# Reshaping a minibinder for a GIY-YIG domain

The target is a GIY-YIG catalytic domain protein from Olsenella.

Target sequence: MDEGAGHYYVYVMTCADGSLYSGMTTDAVRRVREHLSRGTRSARYTRSHPVTGVAALWEAPDRSSASRLEWRLHHMTRSQKDRLVAHPRDAGHEFVAYDEAVRMAIWNSARTS

Starting minibinder: MSLREEVEELLEVYAEALASGSISFSAAINLLRQTAEAVGLEGADEFAEVFRERIKDSYKNLSAEELKEEGLALAEEFLRRQQ

A model of the two together, with the target as the first chain:
């Protein structure tokens, strides 16, 4: 995870069965491609639960902040996670929550070819 | 959709996000680089770096349309290299 200086992203993916999968990355397009491929670089969960979109995406100021938000997401109930996804600014002032246009650009770019 | 059209759509998204302040400057450049590479723009790293240099001092004073047009003018140079 700690491969480059710069940007840390935290994400919530929607899956075909209606479930949500959360994670963090330094390269949003690459990570979406990995999940879409369902190969060895994807998460075990998304291998059996195909991803269908990016429900939320945050830019974190550093790796520690990204890790803490990811931890929070993993420990939320589904209801809590739904509320955060619907109101992504509630993640905290240090995070920048990306709107649908940015999330769709990443999603569509990962699916190109 | 042609590569040109895909790059234009990416620039439109990031230009609007920059103009509205809904994305940081460096994140916009980084995501533009990642998405431009993904859709097949050769030289996406150089494209993003040249674009960053051209607008770093002016982007806060440019409209989304002006930012998009700056990016498209630059993108045409890279698209021509791929012929």
């Amino acid at each position: 995870m700690d491969e480059g200086a710069g940007h840390y992203y935290v994400y919530v993916m929607t899956c075909a069965d209606g479930s949500l999968y959360s994670g963090m990355t330094t390269d949003a397009v690459r990570r979406v491609r990995e999940h879409l491929s369902r190969g060895t670089r994807s998460a075990r969960y998304t291998r059996s639960h195909p991803v269908t979109g990016v429900a939320a995406l945050w830019e974190a100021p550093d790796r520690s902040s990204a890790s803490r938000l990811e931890w929070r997401l993993h420990h939320m109930t589904r209801s809590q996670k739904d509320r955060l996804v619907a109101h992504p600014r509630d993640a905290g002032h240090e995070f920048v929550a990306y709107d649908e246009a940015v999330r769709m650009a990443i999603w569509n770019s990962a699916r190109t070819s | 959709m042609s590569l040109r059209e895909e790059v234009e759509e990416l620039l439109e998204v990031y230009a609007e996000a920059l103009a509205s302040g809904s994305i940081s400057f460096s994140a916009a450049i980084n995501l533009l680089r990642q998405t431009a590479e993904a859709v097949g723009l050769e030289g996406a790293d150089e494209f993003a770096e040249v674009f960053r240099e051209r607008i770093k001092d002016s982007y806060k004073n440019l409209s989304a349309e002006e930012l998009k047009e700056e990016g498209l003018a630059l993108a045409e140079e890279f698209l021509r290299r791929q012929q």

All structures and outcomes here are computed, and none has been measured in the lab.

## 1. What does E6Q/L10A/A38L do to the starting design?

In the binder's first helix, Glu6 hydrogen bonds to target Thr112, and Leu10 grazes target Ala105 and Ser109. In the second, Ala38 rests on target Ser109 and makes a backbone hydrogen bond with target Arg33.

This step is expected to reduce affinity. Gln6 keeps its bond, Ala10 loses touch, and Leu38 spreads over target Val29, Arg33, Ala110 and Ser113. Despite gains elsewhere, binder Thr35 leaves target Ile106 and Ser109, so the larger leucine may be displacing its helix.

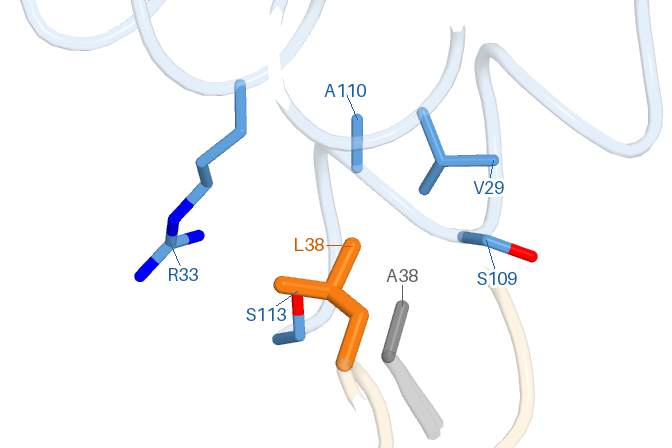
A38L beside target Val29, Arg33, Ser109, Ala110 and Ser113, with the old side chain gray, the new one orange and target residues blue. Throughout, dashed lines are the polar contacts of just the one model drawn; some don't hold up in repeat predictions, and the text doesn't count them.

## 2. How does E6M/Y14F/A27K compare?

Besides replacing binder Glu6, this step alters Tyr14, which skims target Val102, Ala105 and Ile106, and Ala27, which lies lightly against target His7, Tyr9, Glu59 and Tyr98.

The variant is a much poorer predicted binder, with no reliable placement on the target. Lysine may be too long for the space around position 27, though the other mutations could also matter.

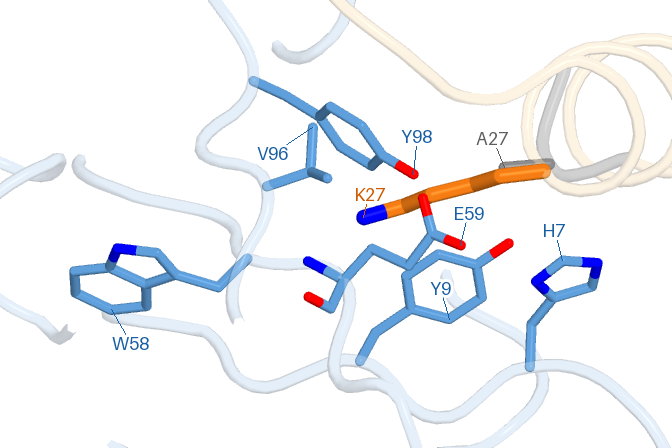
A27K laid onto the earlier pose, near target His7, Tyr9, Glu59 and Tyr98.

## 3. What comes of E6Q/Y14F/I23V/Q34P?

Changes at binder Glu6 and Tyr14 are joined by others at Ile23, a loop residue against target Tyr98, and Gln34. This second-helix glutamine lies on target Asp27 and Val29 and hydrogen bonds to the backbone of target Ala28.

Predicted affinity falls sharply, and no convincing complex forms. Proline is the natural suspect, since it disrupts helices and cannot replace glutamine's hydrogen bond.

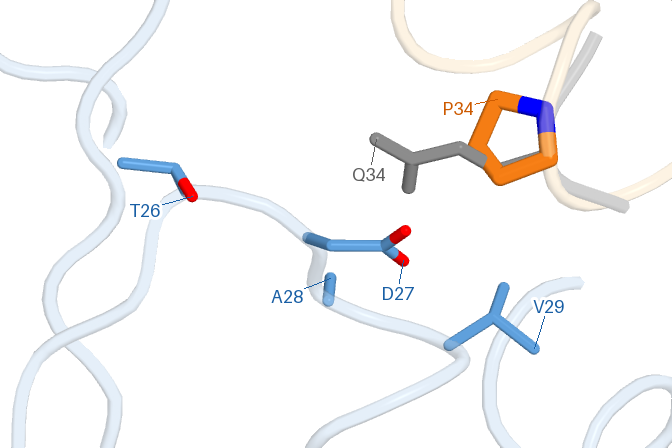
Q34P overlaid on the earlier pose, beside target Thr26, Asp27, Ala28 and Val29.

## 4. Where does N30D/E37K/K68F lead?

Binder Asn30, in the second helix, leans on target His7 and hydrogen bonds to target Tyr9. Neither Glu37 in that helix nor Lys68 in the fourth has a lasting target contact.

The result is a much better predicted binder and becomes the running best. Asp30 keeps the asparagine's partners, while Lys37 and Phe68 stay clear of the target. Binder Ala27 settles onto target Glu59 and Gln34 adds a bond to the backbone of target Val29, although binder Ser26 loses a bond to target His7.

Aspartate may accept the tyrosine's hydrogen bond more strongly, or the other mutations may steady the binder's fold. These modest contact changes do not fully explain so large a gain.

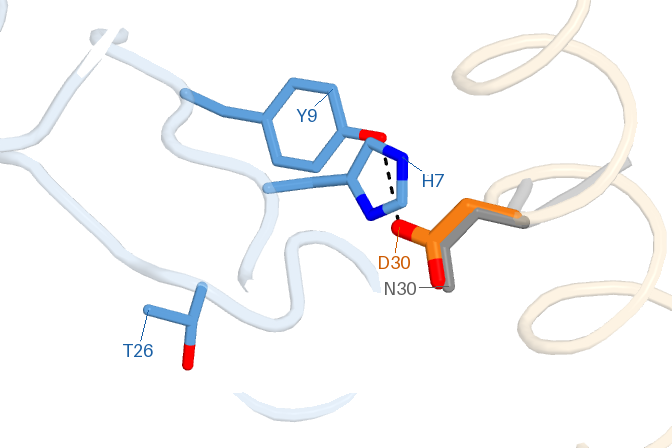
N30D with target His7, Tyr9 and Thr26.

## 5. What happens with L10F/S22K/I23M/T35S?

Binder Leu10 is at the fringe of the interface. In the loop, Ser22 brushes target Val96 and Tyr98, and Ile23 rests on the same tyrosine. Binder Thr35 sits against target Ile106 and Ser109.

Together these mutations are expected to enhance affinity, and they join those of step 4 in the running best. Lys22 forms a salt bridge with target Asp99, Met23 reaches target Val102 as well as Tyr98, and Ser35 hydrogen bonds to target Ser109. Phe10 remains peripheral. Binder Tyr14 closes onto target Ala105, while Ala38 leaves target Ser109. Charge pairing, wider hydrophobic contact and the new hydrogen bond could each contribute.

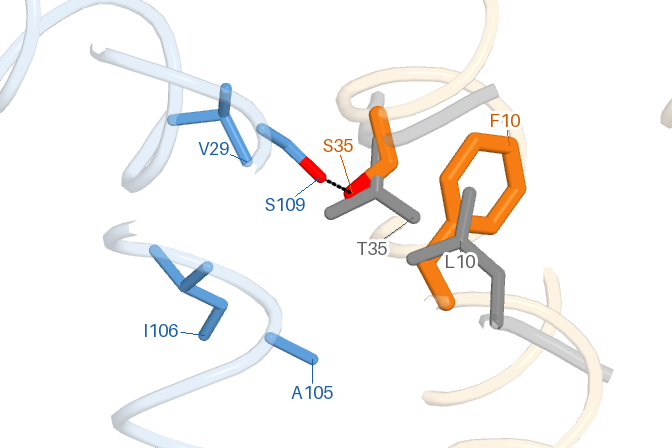
T35S and L10F near target Val29, Ala105, Ile106 and Ser109.

## 6. What is the effect of E9K/K22D/Q34N/A38G?

Binder Glu9 only grazes target Asn108, and Lys22 pairs with target Asp99. Binder Gln34 bonds to the backbone of target Ala28 and Val29, and Ala38 to target Arg33.

A large loss of affinity is predicted, with no dependable pose. Asp22 would face a like charge, Asn34 may fall short of the target backbone, and glycine tends to loosen helices.

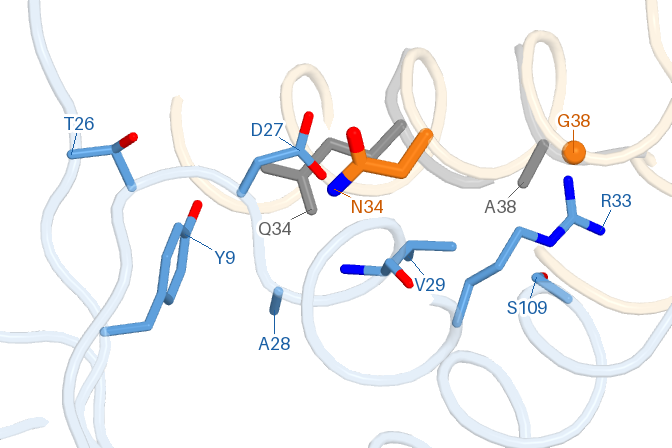
Q34N and A38G on the earlier pose, near target Asp27, Ala28, Val29 and Arg33.

## 7. How does the design respond to E6T/Q34W/V39L?

Binder Glu6 now rests against target Thr112, Gln34 holds the target backbone, and Val39 in the second helix covers target Ser109 and Thr112.

This is a far poorer predicted binder, though it still docks. Thr6 and Leu39 keep the same partners. Trp34 touches target Tyr9, Thr26, Asp27 and Val29 but makes none of glutamine's hydrogen bonds. Binder Ser26 and Asp30 lose their hold on target His7, and binder Ala27 shifts there from target Glu59. Added bulk seems a poor substitute for well-placed polar contacts.

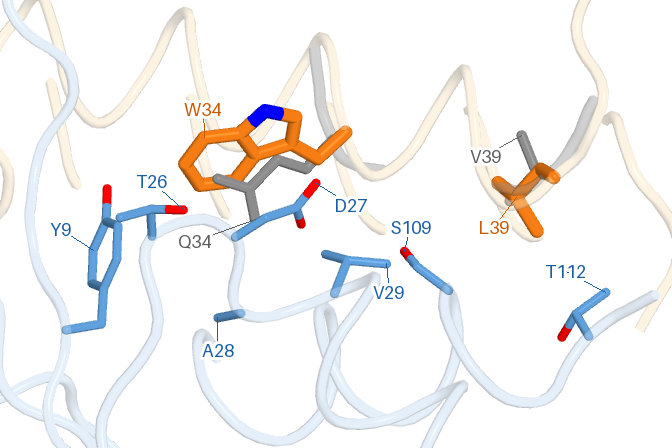
Q34W and V39L with target Tyr9, Thr26, Asp27, Val29, Ser109 and Thr112.

## 8. What follows from K22M/A27K/R33L/A38V?

Binder Lys22 supplies the salt bridge, Ala27 sits on target Glu59, and Ala38 bonds to target Arg33. The binder's own Arg33 has no regular partner across the interface.

Affinity is expected to drop steeply, and the binder finds no clear position. Methionine cannot form the salt bridge. Lys27 might seem to suit target Glu59, but as in step 2 it may simply lack room.

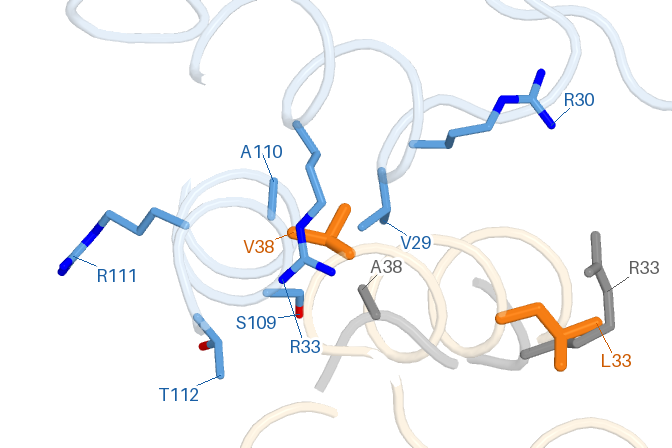
A38V and R33L placed on the earlier pose, near target Val29, Arg33 and Ser109.

## 9. What does E6A/E9R/Y14M/A27Q bring?

In the first helix, binder Glu6, Glu9 and Tyr14 meet target Thr112, Asn108 and Ala105 respectively, Glu9 only faintly. Binder Ala27 lies against target Glu59.

The combination makes a much poorer predicted binder whose placement is uncertain. Another long side chain at position 27 fits the idea of crowding, but the first-helix changes prevent a firm conclusion.

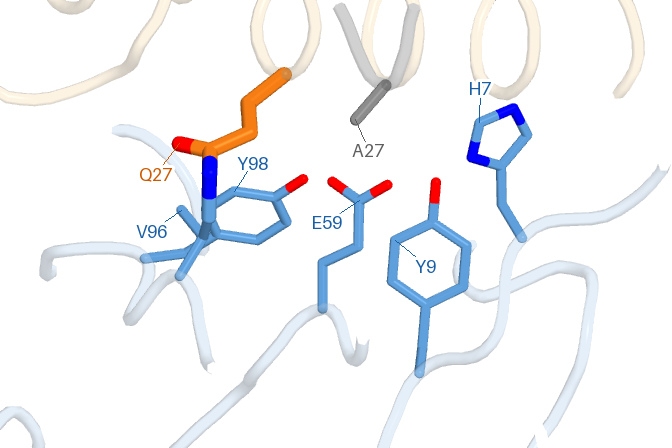
A27Q among target His7, Tyr9, Glu59, Val96 and Tyr98.

## 10. How does S24M/D30Y/Q34F fare?

Each replaced binder residue makes hydrogen bonds: Ser24 in the loop to target Glu59, Asp30 to target Tyr9, and Gln34 to the target backbone.

Predicted binding weakens greatly, leaving no trustworthy complex. Methionine and phenylalanine cannot reproduce those bonds, and tyrosine probably puts its hydroxyl too far out to stand in for aspartate.

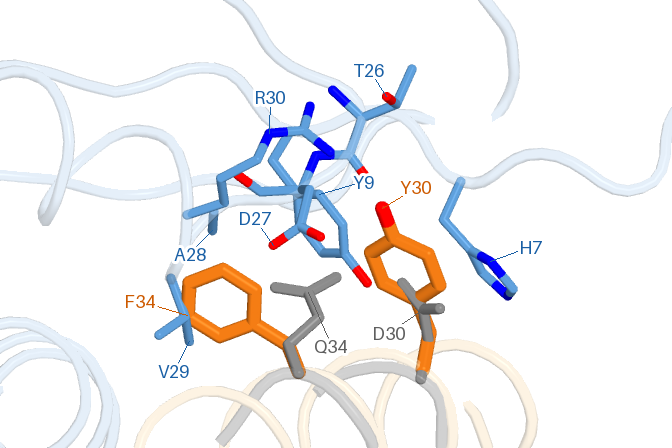
D30Y and Q34F overlaid on the earlier pose, near target His7, Tyr9, Asp27, Ala28 and Val29.

## 11. What about M23I/D30N/S35N?

Binder Met23, on target Tyr98 and Val102, and Asp30, on target His7 and Tyr9, revert to their starting identities. Binder Ser35, bonded to target Ser109, grows into asparagine.

This step is expected to reduce affinity severely, and no pose is well supported. Ile23 and Asn30 both allowed docking in the starting design, so Asn35 may be crowding the interface, perhaps compounded by the reversions.

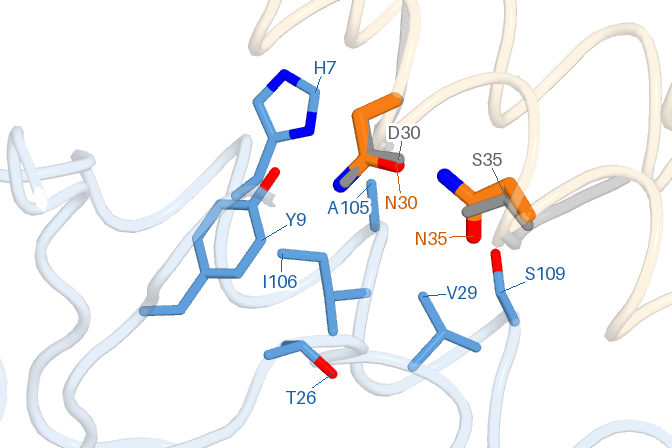
S35N and D30N on the earlier pose, with target His7, Tyr9, Ile106 and Ser109.

## 12. Where does V13A/L31E/Q34E leave the design?

Binder Val13 nestles against target Ala101, Val102 and Ala105, and Leu31 in the second helix against target Tyr9, Tyr98 and Ile106. Binder Gln34 lies beside target Asp27.

The variant is a far poorer predicted binder and has no settled pose. Ala13 offers less hydrophobic surface, and Glu31 would bury a charge in a greasy patch. Glu34 loses the amide's donor group and may repel target Asp27.

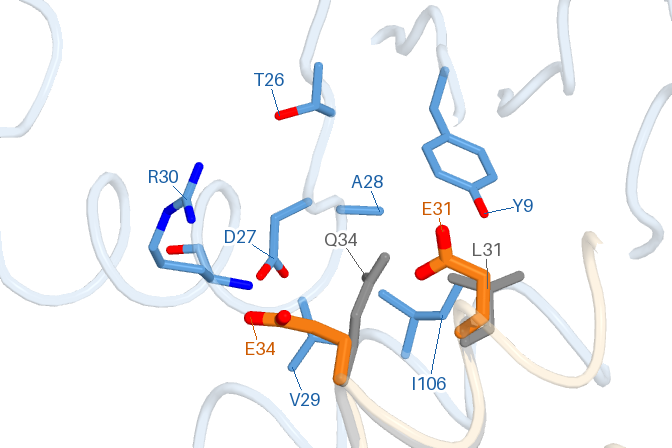
L31E and Q34E laid onto the earlier pose, near target Tyr9, Asp27, Val29 and Ile106.

## 13. What changes with Q34Y/S35V/V39L?

All these mutations fall in the second helix, where binder Gln34 bonds to the target backbone, Ser35 bonds to target Ser109, and Val39 touches target Ser109 and Thr112.

Expected affinity is much lower, with no credible docking. Leu39 still allowed a pose in step 7, so losing the amide at 34 together with the hydroxyl at 35 is a likelier cause.

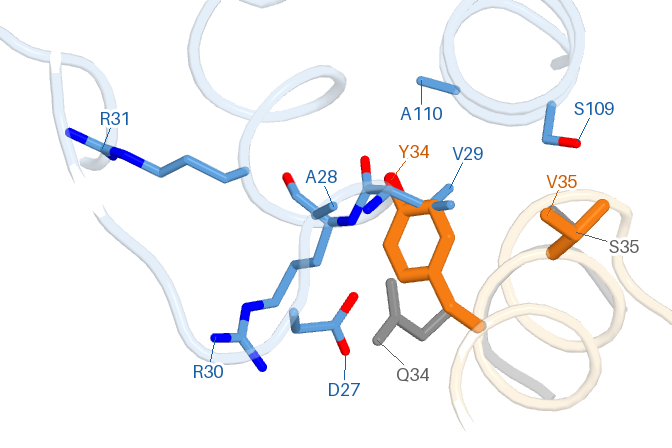
Q34Y and S35V on the earlier pose, near target Asp27, Ala28, Val29 and Ser109.

## 14. How does L31P/Q34N/A38E play out?

Binder Leu31 fills the patch around target Tyr9, Tyr98 and Ile106. Further along the helix, Gln34 meets target Asp27 through Val29, and Ala38 meets target Arg33.

A much poorer predicted binder results, without a reliable pose. Pro31 probably distorts the helix while vacating the patch, which could mask any effect of the other mutations.

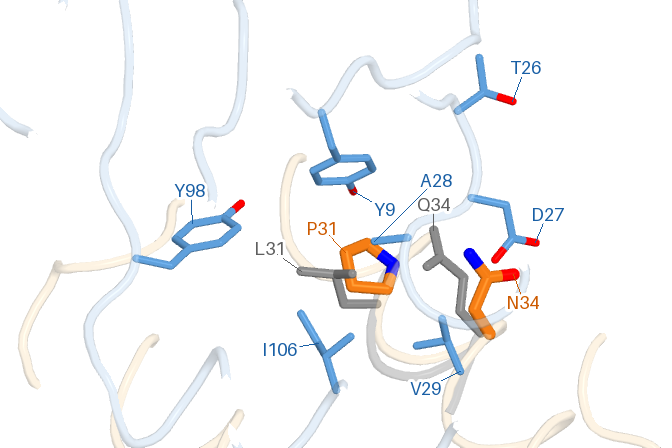
Q34N and L31P overlaid on the earlier pose, with target Tyr9, Asp27, Val29, Tyr98 and Ile106.

## 15. What does S26E/R33K/A38L do?

In the second helix, binder Ser26 and Ala38 make backbone hydrogen bonds with target His7 and Arg33 respectively. Binder Arg33 makes no lasting contact.

Affinity is predicted to fall substantially, although the complex holds together. Glu26 touches target His7 without the hydrogen bond, and Lys33 stays unengaged. Leu38 lies on target Val29 and Arg33, with its backbone bond moved to target Ser113, and binder Glu6 regains its bond to target Thr112. As in step 1, leucine's extra contacts may come at the cost of the helix's fit.

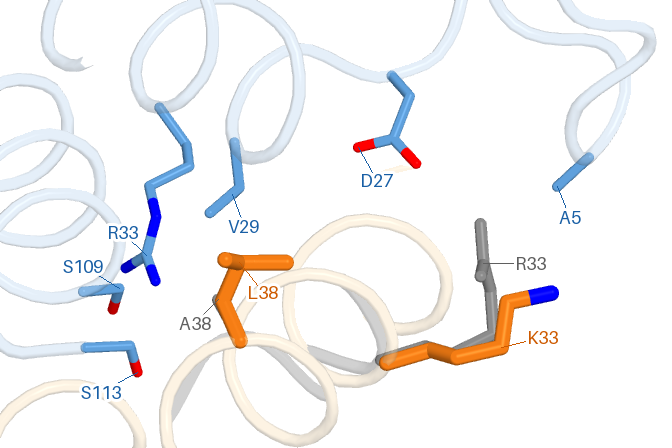
A38L and R33K near target Asp27, Val29, Arg33, Ser109 and Ser113.

## 16. What results from F10V/Y14F/D30N/A38E?

Binder Phe10 skims target Ala105 and Ser109, and Tyr14 rests on that alanine. Binder Asp30 bonds to target Tyr9, and Ala38 to target Arg33.

These mutations are expected to reduce affinity markedly, and the pose becomes uncertain. Glu38 could in principle pair with target Arg33 but may not fit. Phe14 and Asn30 also appear in other weakened variants, so the cause stays open.

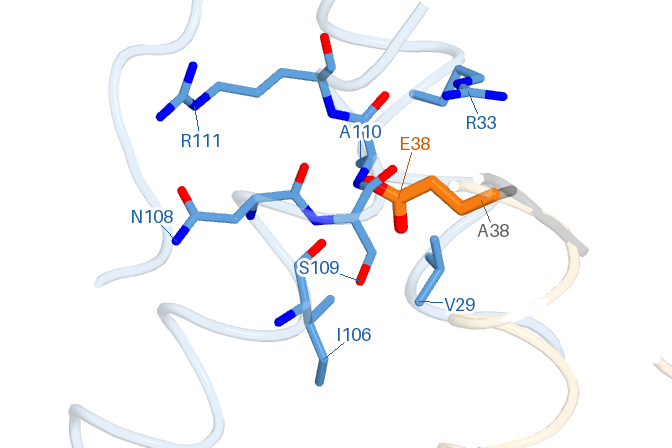
A38E on the earlier pose, near target Val29, Arg33, Ser109 and Ala110.

## 17. How does K22L/S26L/L31W compare?

Binder Lys22 pairs with target Asp99, Ser26 bonds to target His7, and Leu31 sits among target Tyr9, Tyr98 and Ile106.

The design is a far poorer predicted binder with no convincing placement. Leu22 gives up the salt bridge, while Leu26 and Trp31 may overfill their sites.

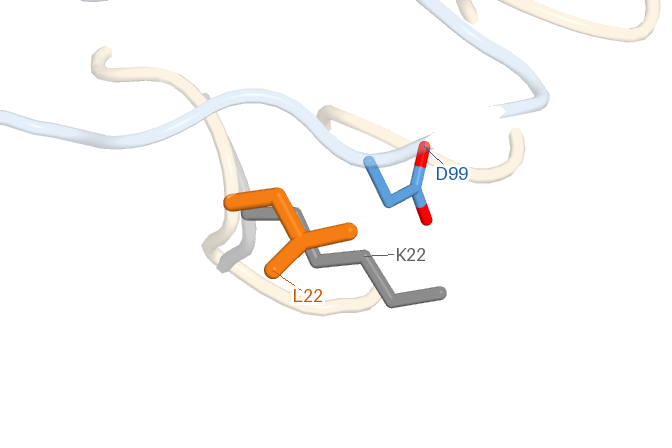
K22L laid onto the earlier pose, beside target Asp99.

## What does this target want from a binder?

The best design comes from step 5 and carries L10F/S22K/I23M/N30D/T35S/E37K/K68F. It is a much better predicted binder than the start, with a confidently modelled interface.

Final sequence: MSLREEVEEFLEVYAEALASGKMSFSAAIDLLRQSAKAVGLEGADEFAEVFRERIKDSYKNLSAEELFEEGLALAEEFLRRQQ

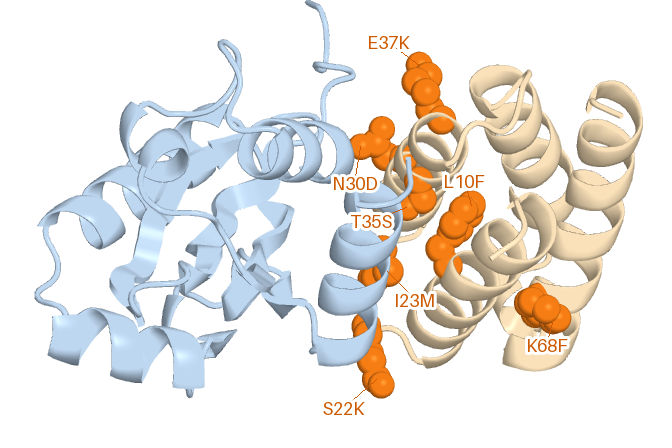
The final complex, with the target pale blue, the binder pale orange and the changed side chains as orange spheres.

Every step combines mutations, so preferences at single positions are inferences. The predictions favor a hydrophobic center of moderately sized side chains: binder Val13 on target Ala101, Val102 and Ala105, Met23 on target Tyr98 and Val102, and Leu31 on target Tyr9, Tyr98 and Ile106. Binder Tyr14 and Val39 extend the contact along that target helix.

Around this center, they favor polar groups with specific partners: binder Lys22 for target Asp99, Ser24 for target Glu59, Ser26 for target His7, Asp30 for target Tyr9 and Ser35 for target Ser109. Binder Gln34 appears to have the length and amide needed for the backbone of target Ala28 and Val29, and every variant replacing it is a much poorer predicted binder.

The predictions also favor keeping alanine at binder positions 27 and 38. They argue against proline in the second helix, charge at position 31, and trading hydrogen bonds for bulk.